Interviewer: The target is a bacterial cyclophilin-like domain-containing protein, with this sequence: MIKDMQIDGTVLDVEWENNNTVKELKEELKQGEVTIQLSKYSDFEQVGELGKTYSSSDKRITAEAGDIMLYSGNKIVVFYGANTWEYTRIGKIKNLSKEEIKRLLSNSDVVLKIKME

The starting nanobody, numbered sequentially along the chain, is: EVQLLESGGGLVQAGDSLRLSCAASGRTSSIDAVGWFRQAPGKEREFVAAIHLYRGSTYYADSVKGRFTISRDNAKNTVYLQMNSLKPEDTAIYYCAAVVYLGHRDPSEESTYDYWGQGTQVTVSS

Modelled complex:
């Protein structure tokens, strides 16, 4: 597995969570690449539609820059700041600093691509 | 885009029941929550109730707790407000509103919502 995720062409090294959400996402990715338009909300997150509902185990979690969460079964959230809410973890960006993540996500809406390569 | 259409308003007597419907159309799969607000003549619009469409969590203003019940039928893209034990003080235009991403935001705040219906009049005579 070479590259799992990109945001606007920037390759992300993601440590994936071991849960049913990620298992289901990986099954979807066998069908091909998934492209998601993200949008900025609040000053700490970009949010996009997954297009289907995934199994979730939402818990009250403090998300931080670099965290990737499932919200309410059908939205993906990529954090560039902190927030405490009910999420299911998907993964964590490992190859960028918090400052690099903020520069990537805080200026304009971005496009997320996910694939199994 | 999402469009919302309220129905079920009308003239009733104190003590009666009434059920309002909020039918959503357009990009309805993106809707995270639906709320009901009301505005009586000469007053500010106030929160009544809300429901999170995925989780089913419900929220009520204190003034309607125990009398009003919000519910959903996701297959029909419709949210209902069952209003029991109506009082003259419940007279208002009732609006439904929808938000694409509620997140941690307060469902009782008007500014939380992205889309609004045109409203339906409820009049409760004594």
């Amino acid at each position: 597995m070479i590259k799992d995720m990109q945001i606007d062409g920037t390759v992300l090294d993601v440590e994936w969570e071991n849960n049913n959400t990620v298992k289901e996402l990986k099954e979807e990715l066998k069908q091909g690449e998934v492209t998601i338009q993200l949008s900025k909300y609040s000053d700490f997150e970009q949010v996009g539609e997954l297009g289907k509902t995934y199994s979730s185990s939402d818990k009250r979690i403090t998300a931080e820059a670099g965290d990737i969460m499932l919200y309410s079964g059908n939205k993906i959230v990529v954090f560039y700041g902190a927030n405490t809410w009910e999420y299911t973890r998907i993964g964590k960006i490992k190859n960028l600093s918090k400052e690099e993540i903020k520069r990537l996500l805080s200026n304009s809406d971005v496009v997320l691509k996910i694939k199994m390569e | 885009e999402v469009q919302l259409l309220e129905s079920g308003g009308g003239l009733v007597q104190a003590g009666d029941s009434l059920r309002l419907s909020c039918a959503a159309s357009g990009r309805t799969s993106s809707i995270d929550a639906v709320g009901w607000f009301r505005q009586a003549p000469g007053k500010e619009r106030e929160f009544v109730a809300a429901i999170h469409l995925y989780r089913g969590s419900t929220y009520y203003a204190d003034s309607v707790k125990g009398r009003f019940t919000i519910s959903r039928d996701n297959a029909k893209n419709t949210v209902y407000l069952q209003m029991n034990s109506l009082k003259p003080e419940d007279t208002a235009i009732y609006y439904c509103a929808a938000v694409v991403y509620l997140g941690h935001r307060d469902p009782s705040e008007e500014s939380t919502y992205d889309y609004w219906g045109q409203g339906t009049q409820v009049t409760v005579s004594s």

Designer: All structures and outcomes here are predictions, and none rests on measurement.

Interviewer: The first trial is Arg55Lys + Leu102Phe. The binder's Arg55, in CDR2, forms a salt bridge with target Glu86, while Leu102, in CDR3, grazes target Tyr71. What happens?

Designer: The pair is predicted to be deleterious, so the start remains the working design. Lys55 bridges to both Asp58 and Glu86, and Phe102 still only grazes Tyr71. These contacts don't explain the decline.

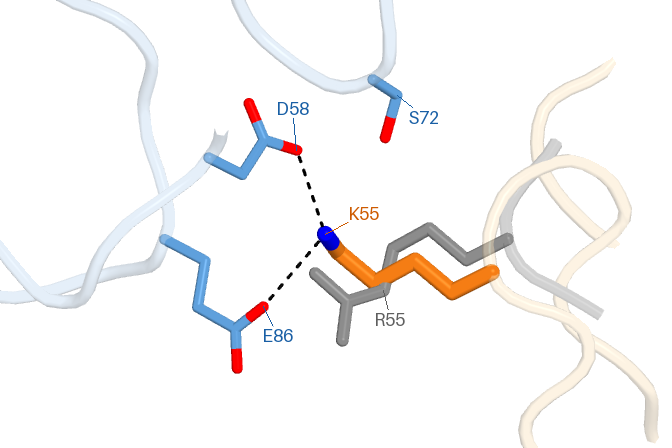
Arg55Lys near target Asp58, Ser72 and Glu86, with the old side chain gray, the new one orange and target residues blue. Dashes in these pictures mark polar contacts in a single prediction; the text follows the consensus of the predictions, so the two can differ.

Interviewer: What about Tyr54Leu + Gly103Leu? Binder Tyr54 lies against target Thr53, Ser72 and Gly73 and hydrogen-bonds to Ser56. Gly103's backbone bonds to target Tyr71 and Trp85.

Designer: It underperforms badly in silico and is dropped. No reliable binding pose emerges. Losing the ring or crowding the glycine's site could each be responsible.

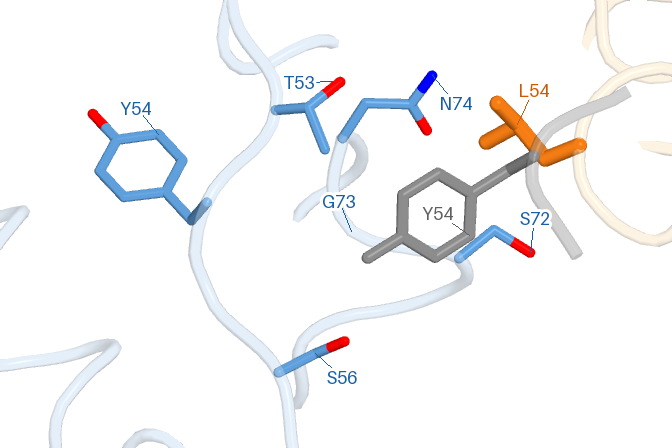
Tyr54Leu beside target Thr53, Ser56, Ser72 and Gly73.

Interviewer: Next comes His52Arg + Tyr54Thr, replacing that same tyrosine and a CDR2 histidine that hydrogen-bonds to target Tyr71 and Ser72.

Designer: This is predicted to improve binding and becomes the working design. Arg52 keeps the Tyr71 bond and rests on target Trp85, though Gly103 loses its bond to that tryptophan. Thr54 touches only Ser72. Arginine's flat, charged tip suits an aromatic neighbor, but the mutations' effects aren't separated.

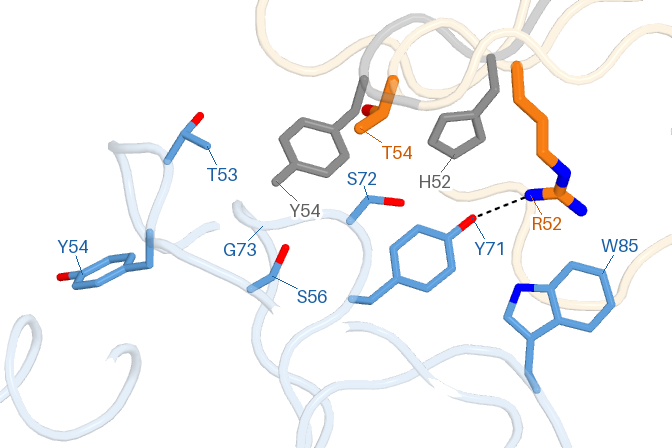
His52Arg and Tyr54Thr near target Tyr71, Ser72 and Trp85.

Interviewer: And Thr54Tyr + His104Gly? Thr54 touches target Ser72, and CDR3's His104 sits against target Phe44 and Trp85.

Designer: The result is superior by the score, and both carry forward. Tyr54 regains Ser56 and Gly73, while Gly104 merely brushes Trp85. The restored ring may outweigh the lost histidine packing, or glycine may relax the loop.

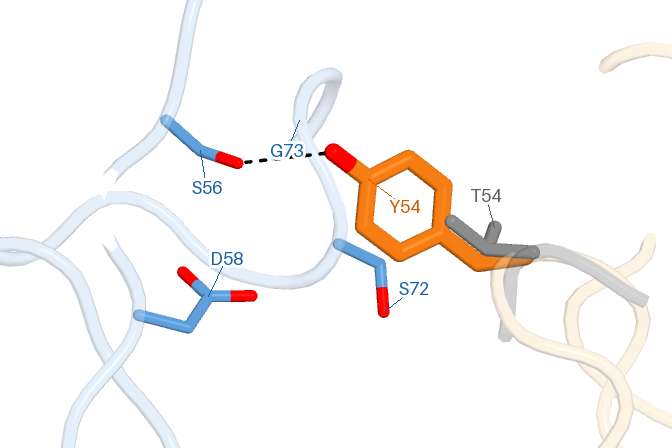
Thr54Tyr beside target Ser56, Ser72 and Gly73.

Interviewer: How does Arg55Lys fare alone? In the working design, Arg55 now pairs with target Asp58.

Designer: It is predicted to be beneficial and is kept. Lys55 packs against Asp58 and forms salt bridges with both Asp58 and Glu86, while binder Tyr101 gains contact with target Lys75. Engaging both acids probably helps. The first trial's decline may therefore reflect Phe102 or the different neighboring residues.

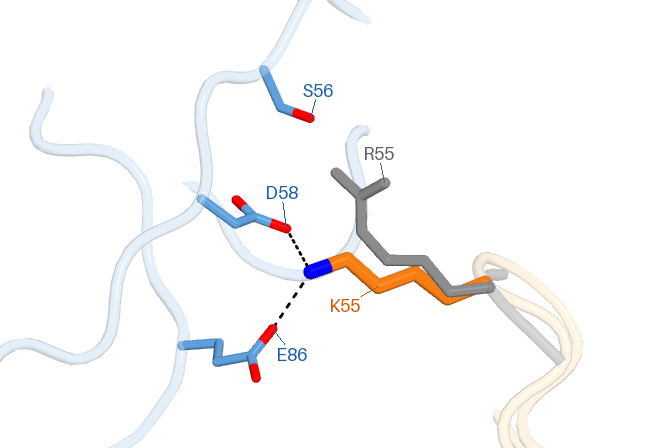
Arg55Lys with target Ser56, Asp58 and Glu86.

Interviewer: Consider Arg52Trp + Tyr101Leu. Arg52 engages target Tyr71 and Trp85. CDR3's Tyr101 nestles among target Tyr41, Glu45, Val47, Tyr71 and Lys75, hydrogen-bonding to Glu45.

Designer: That is a much poorer predicted binder, and it is discarded. Trp52 keeps Trp85 but loses the Tyr71 bond. Leu101 gains a backbone bond to Tyr41 but gives up Glu45 and Lys75, and Lys55 lets go of Asp58. New contacts elsewhere apparently cannot replace these polar anchors.

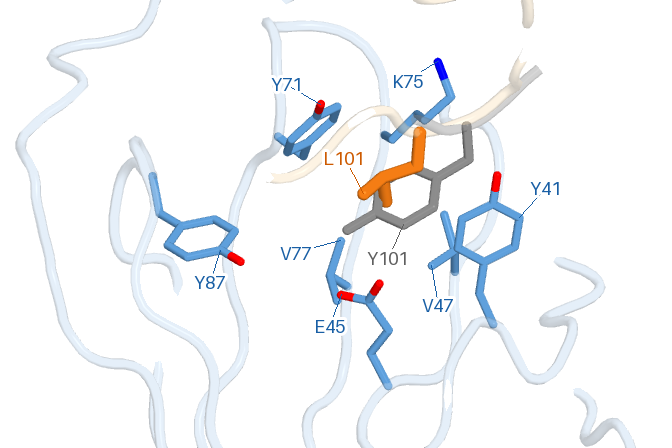
Tyr101Leu among target Tyr41, Glu45, Val47, Tyr71 and Lys75.

Interviewer: What of Tyr54Arg + Lys55Thr? The tyrosine contacts target Ser56, Ser72 and Gly73, and the lysine holds both acids.

Designer: It is predicted to impair binding severely, so neither stays. Arg54 hydrogen-bonds to Ser72 and touches target Asn74, but Thr55 finds no lasting partner. Being short and uncharged, threonine cannot make the salt bridges, which is likely part of the cost.

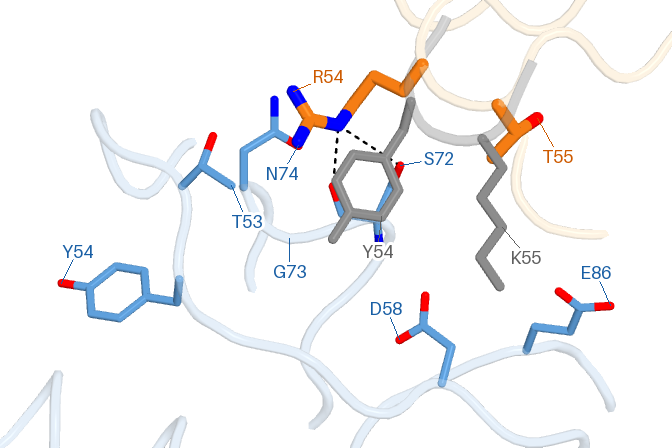
Tyr54Arg and Lys55Thr near target Asp58, Ser72, Asn74 and Glu86.

Interviewer: Then Ser30Gly + Tyr54Lys changes that tyrosine again, along with a CDR1 serine whose backbone bonds to target Lys75.

Designer: It is far inferior by the score and is set aside. Gly30 preserves the backbone bond, but Lys54 only skims the target loops, and Lys55 loses Asp58. A flexible chain may be a poor substitute for the ring, although Gly30 could contribute.

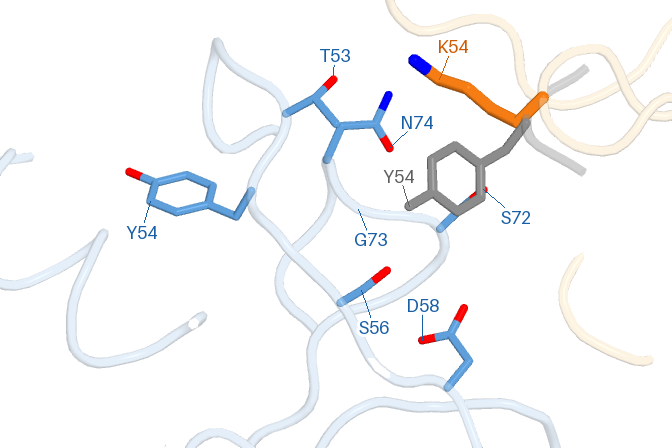
Tyr54Lys near target Thr53, Ser72 and Asn74.

Interviewer: Does Glu109Ala matter? This CDR3 glutamate has no persistent target contact.

Designer: It is predicted to be neutral and isn't adopted. Alanine makes no steady contact either, consistent with a position outside the interface.

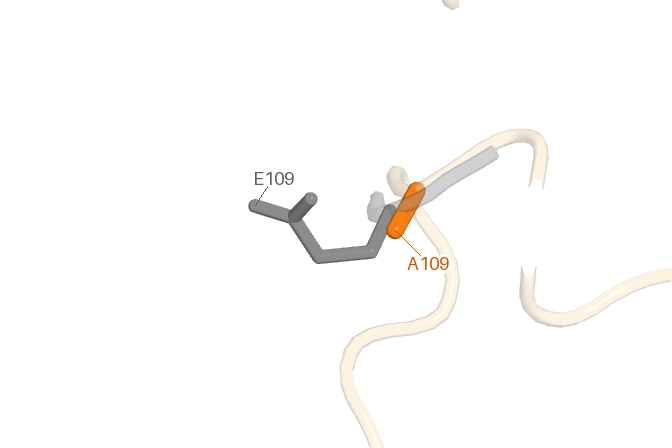
Glu109Ala, with no target residue close enough to draw.

Interviewer: What does Arg52Gly do, removing the side chain that meets target Tyr71 and Trp85?

Designer: It is predicted to be strongly deleterious, so arginine stays. Gly52 loses both contacts, and this single mutation suggests they matter greatly.

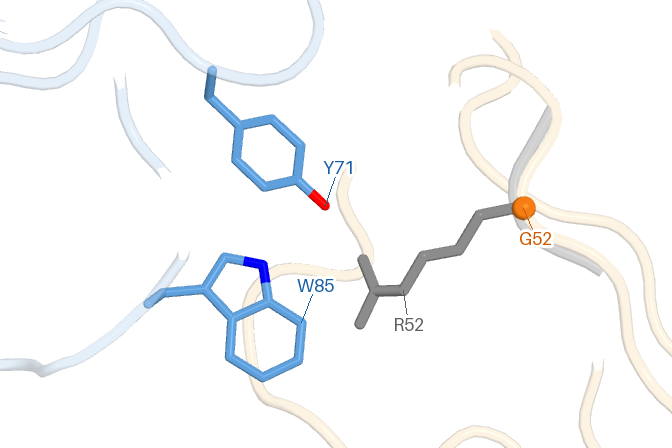
Arg52Gly beside target Tyr71 and Trp85.

Interviewer: And Arg52Met + Val100Thr? Besides that arginine, it replaces a CDR3 valine whose backbone bonds to target Lys75.

Designer: The pair underperforms by a wide margin in silico and is dropped. Thr100 keeps that bond and adds one to target Tyr41, but Met52 hardly reaches Tyr71. Methionine probably offers length without the needed polar tip, though threonine's share is unknown.

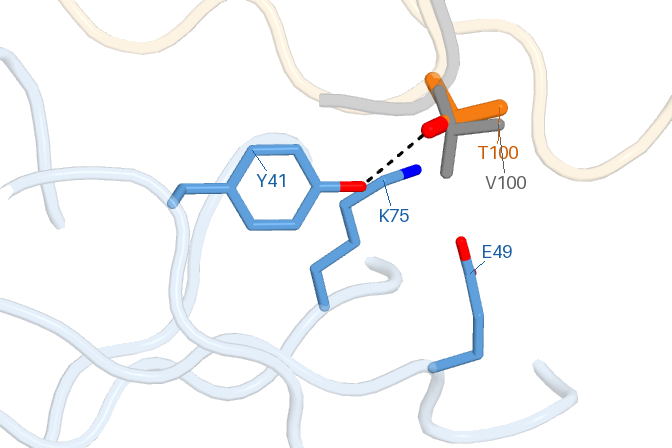
Val100Thr near target Tyr41, Glu49 and Lys75.

Interviewer: Next is Thr112Leu, at another CDR3 position without steady target contact.

Designer: It outperforms the working design in silico and replaces it. Leu112 has no steady partner either, so the contacts leave the gain unexplained.

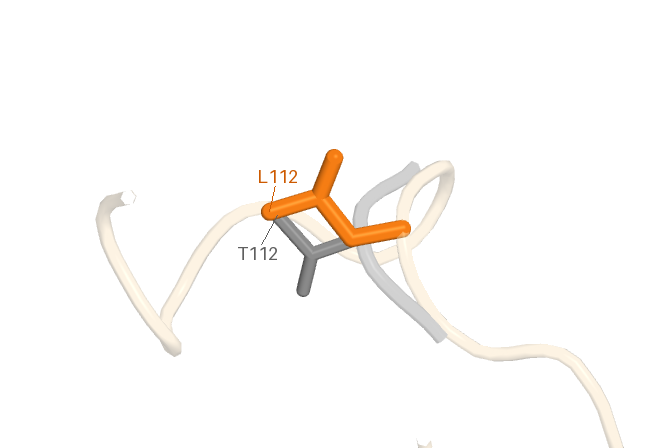
Thr112Leu, with no target residue within drawing range.

Interviewer: How about Arg52Gln, again at the residue engaging target Tyr71 and Trp85?

Designer: It is a poorer predicted binder and isn't kept. Gln52 hydrogen-bonds to Tyr71 and Ser72 but leaves Trp85. The penalty is milder than glycine's, suggesting that hydrogen bonding recovers only part of arginine's contribution.

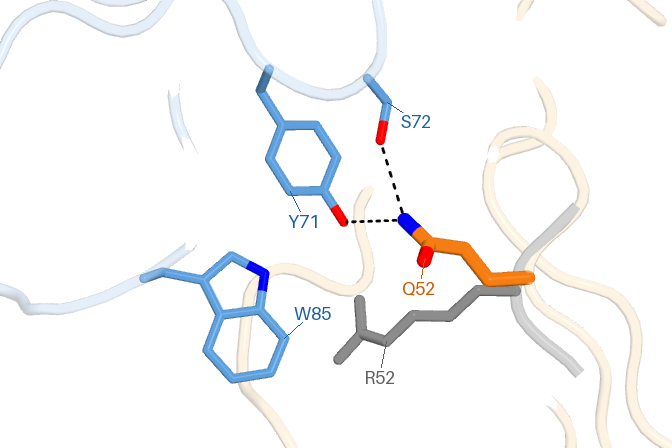
Arg52Gln with target Tyr71, Ser72 and Trp85.

Interviewer: And Gly103Met, where the binder's backbone bonds to target Tyr71?

Designer: It is predicted to impair binding sharply, so glycine remains. Met103 keeps the bond and adds packing against target Phe44, Tyr71 and Trp85, so lost contacts aren't the explanation. Bulk may strain the loop here, which would also fit the earlier Gly103Leu pair.

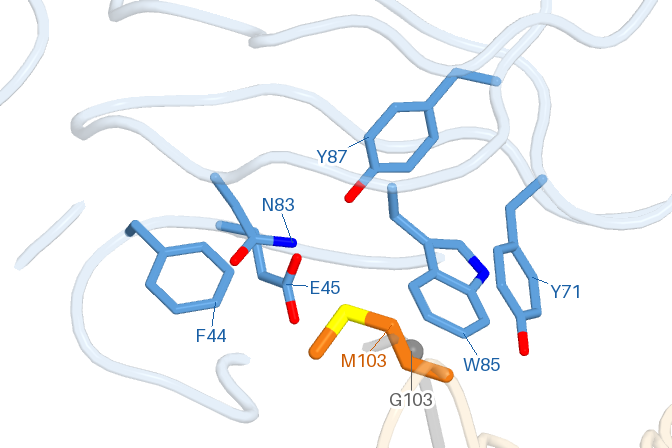
Gly103Met among target Phe44, Tyr71 and Trp85.

Interviewer: What about Tyr54Phe? The binder's tyrosine bonds to target Ser56 and lies against Ser72 and Gly73.

Designer: It is about level by the score, and tyrosine is retained. Phe54 loses the hydrogen bond but keeps the packing, while binder Arg105 gains contact with target Tyr41. The ring seems to matter more than its hydroxyl.

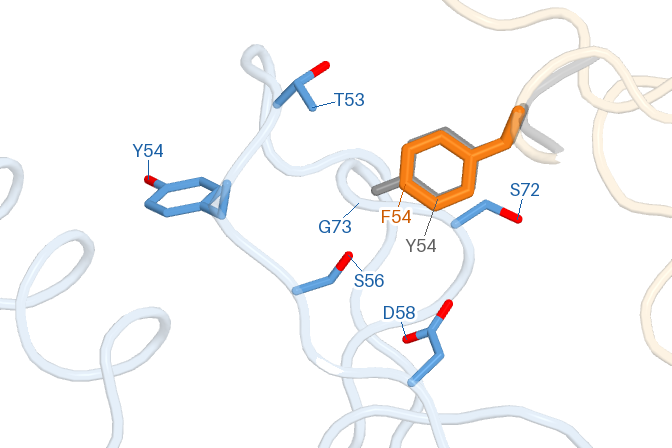
Tyr54Phe beside target Ser56, Ser72 and Gly73.

Interviewer: Which design is best overall?

Designer: The one carrying His52Arg + Arg55Lys + His104Gly + Thr112Leu, a far better predicted binder than the start: EVQLLESGGGLVQAGDSLRLSCAASGRTSSIDAVGWFRQAPGKEREFVAAIRLYKGSTYYADSVKGRFTISRDNAKNTVYLQMNSLKPEDTAIYYCAAVVYLGGRDPSEESLYDYWGQGTQVTVSS

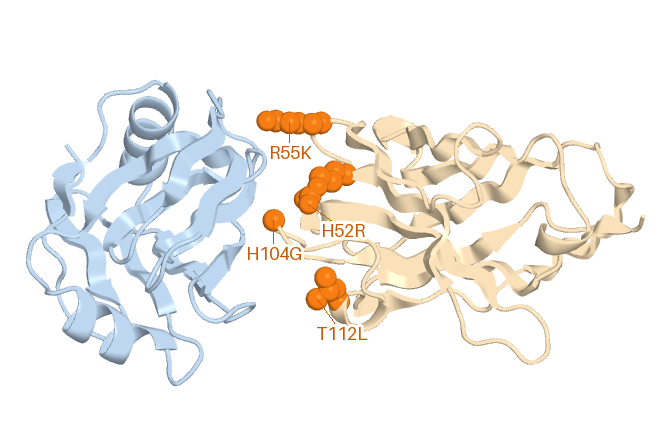
The final complex, with the target pale blue, the binder pale orange and side chains differing from the start as orange spheres.

Interviewer: What does this target want from a binder?

Designer: In CDR2, the predictions favor arginine at 52 to engage target Tyr71 and Trp85, an aromatic ring at 54 against Ser72 and Gly73, and lysine at 55 between Asp58 and Glu86. In CDR3, they favor glycine at 103 and probably Tyr101, packed among the target's strands and bonded to Glu45, though it was never changed alone. Binder Asp32 also holds target Tyr71, and the backbones of Ser30 and Val100 bond to target Lys75.

The predictions argue against shortening residue 52 or removing its polar tip, adding bulk at 103 and, less certainly, losing the positive charge at 55. Extra contacts alone do not guarantee better predicted binding.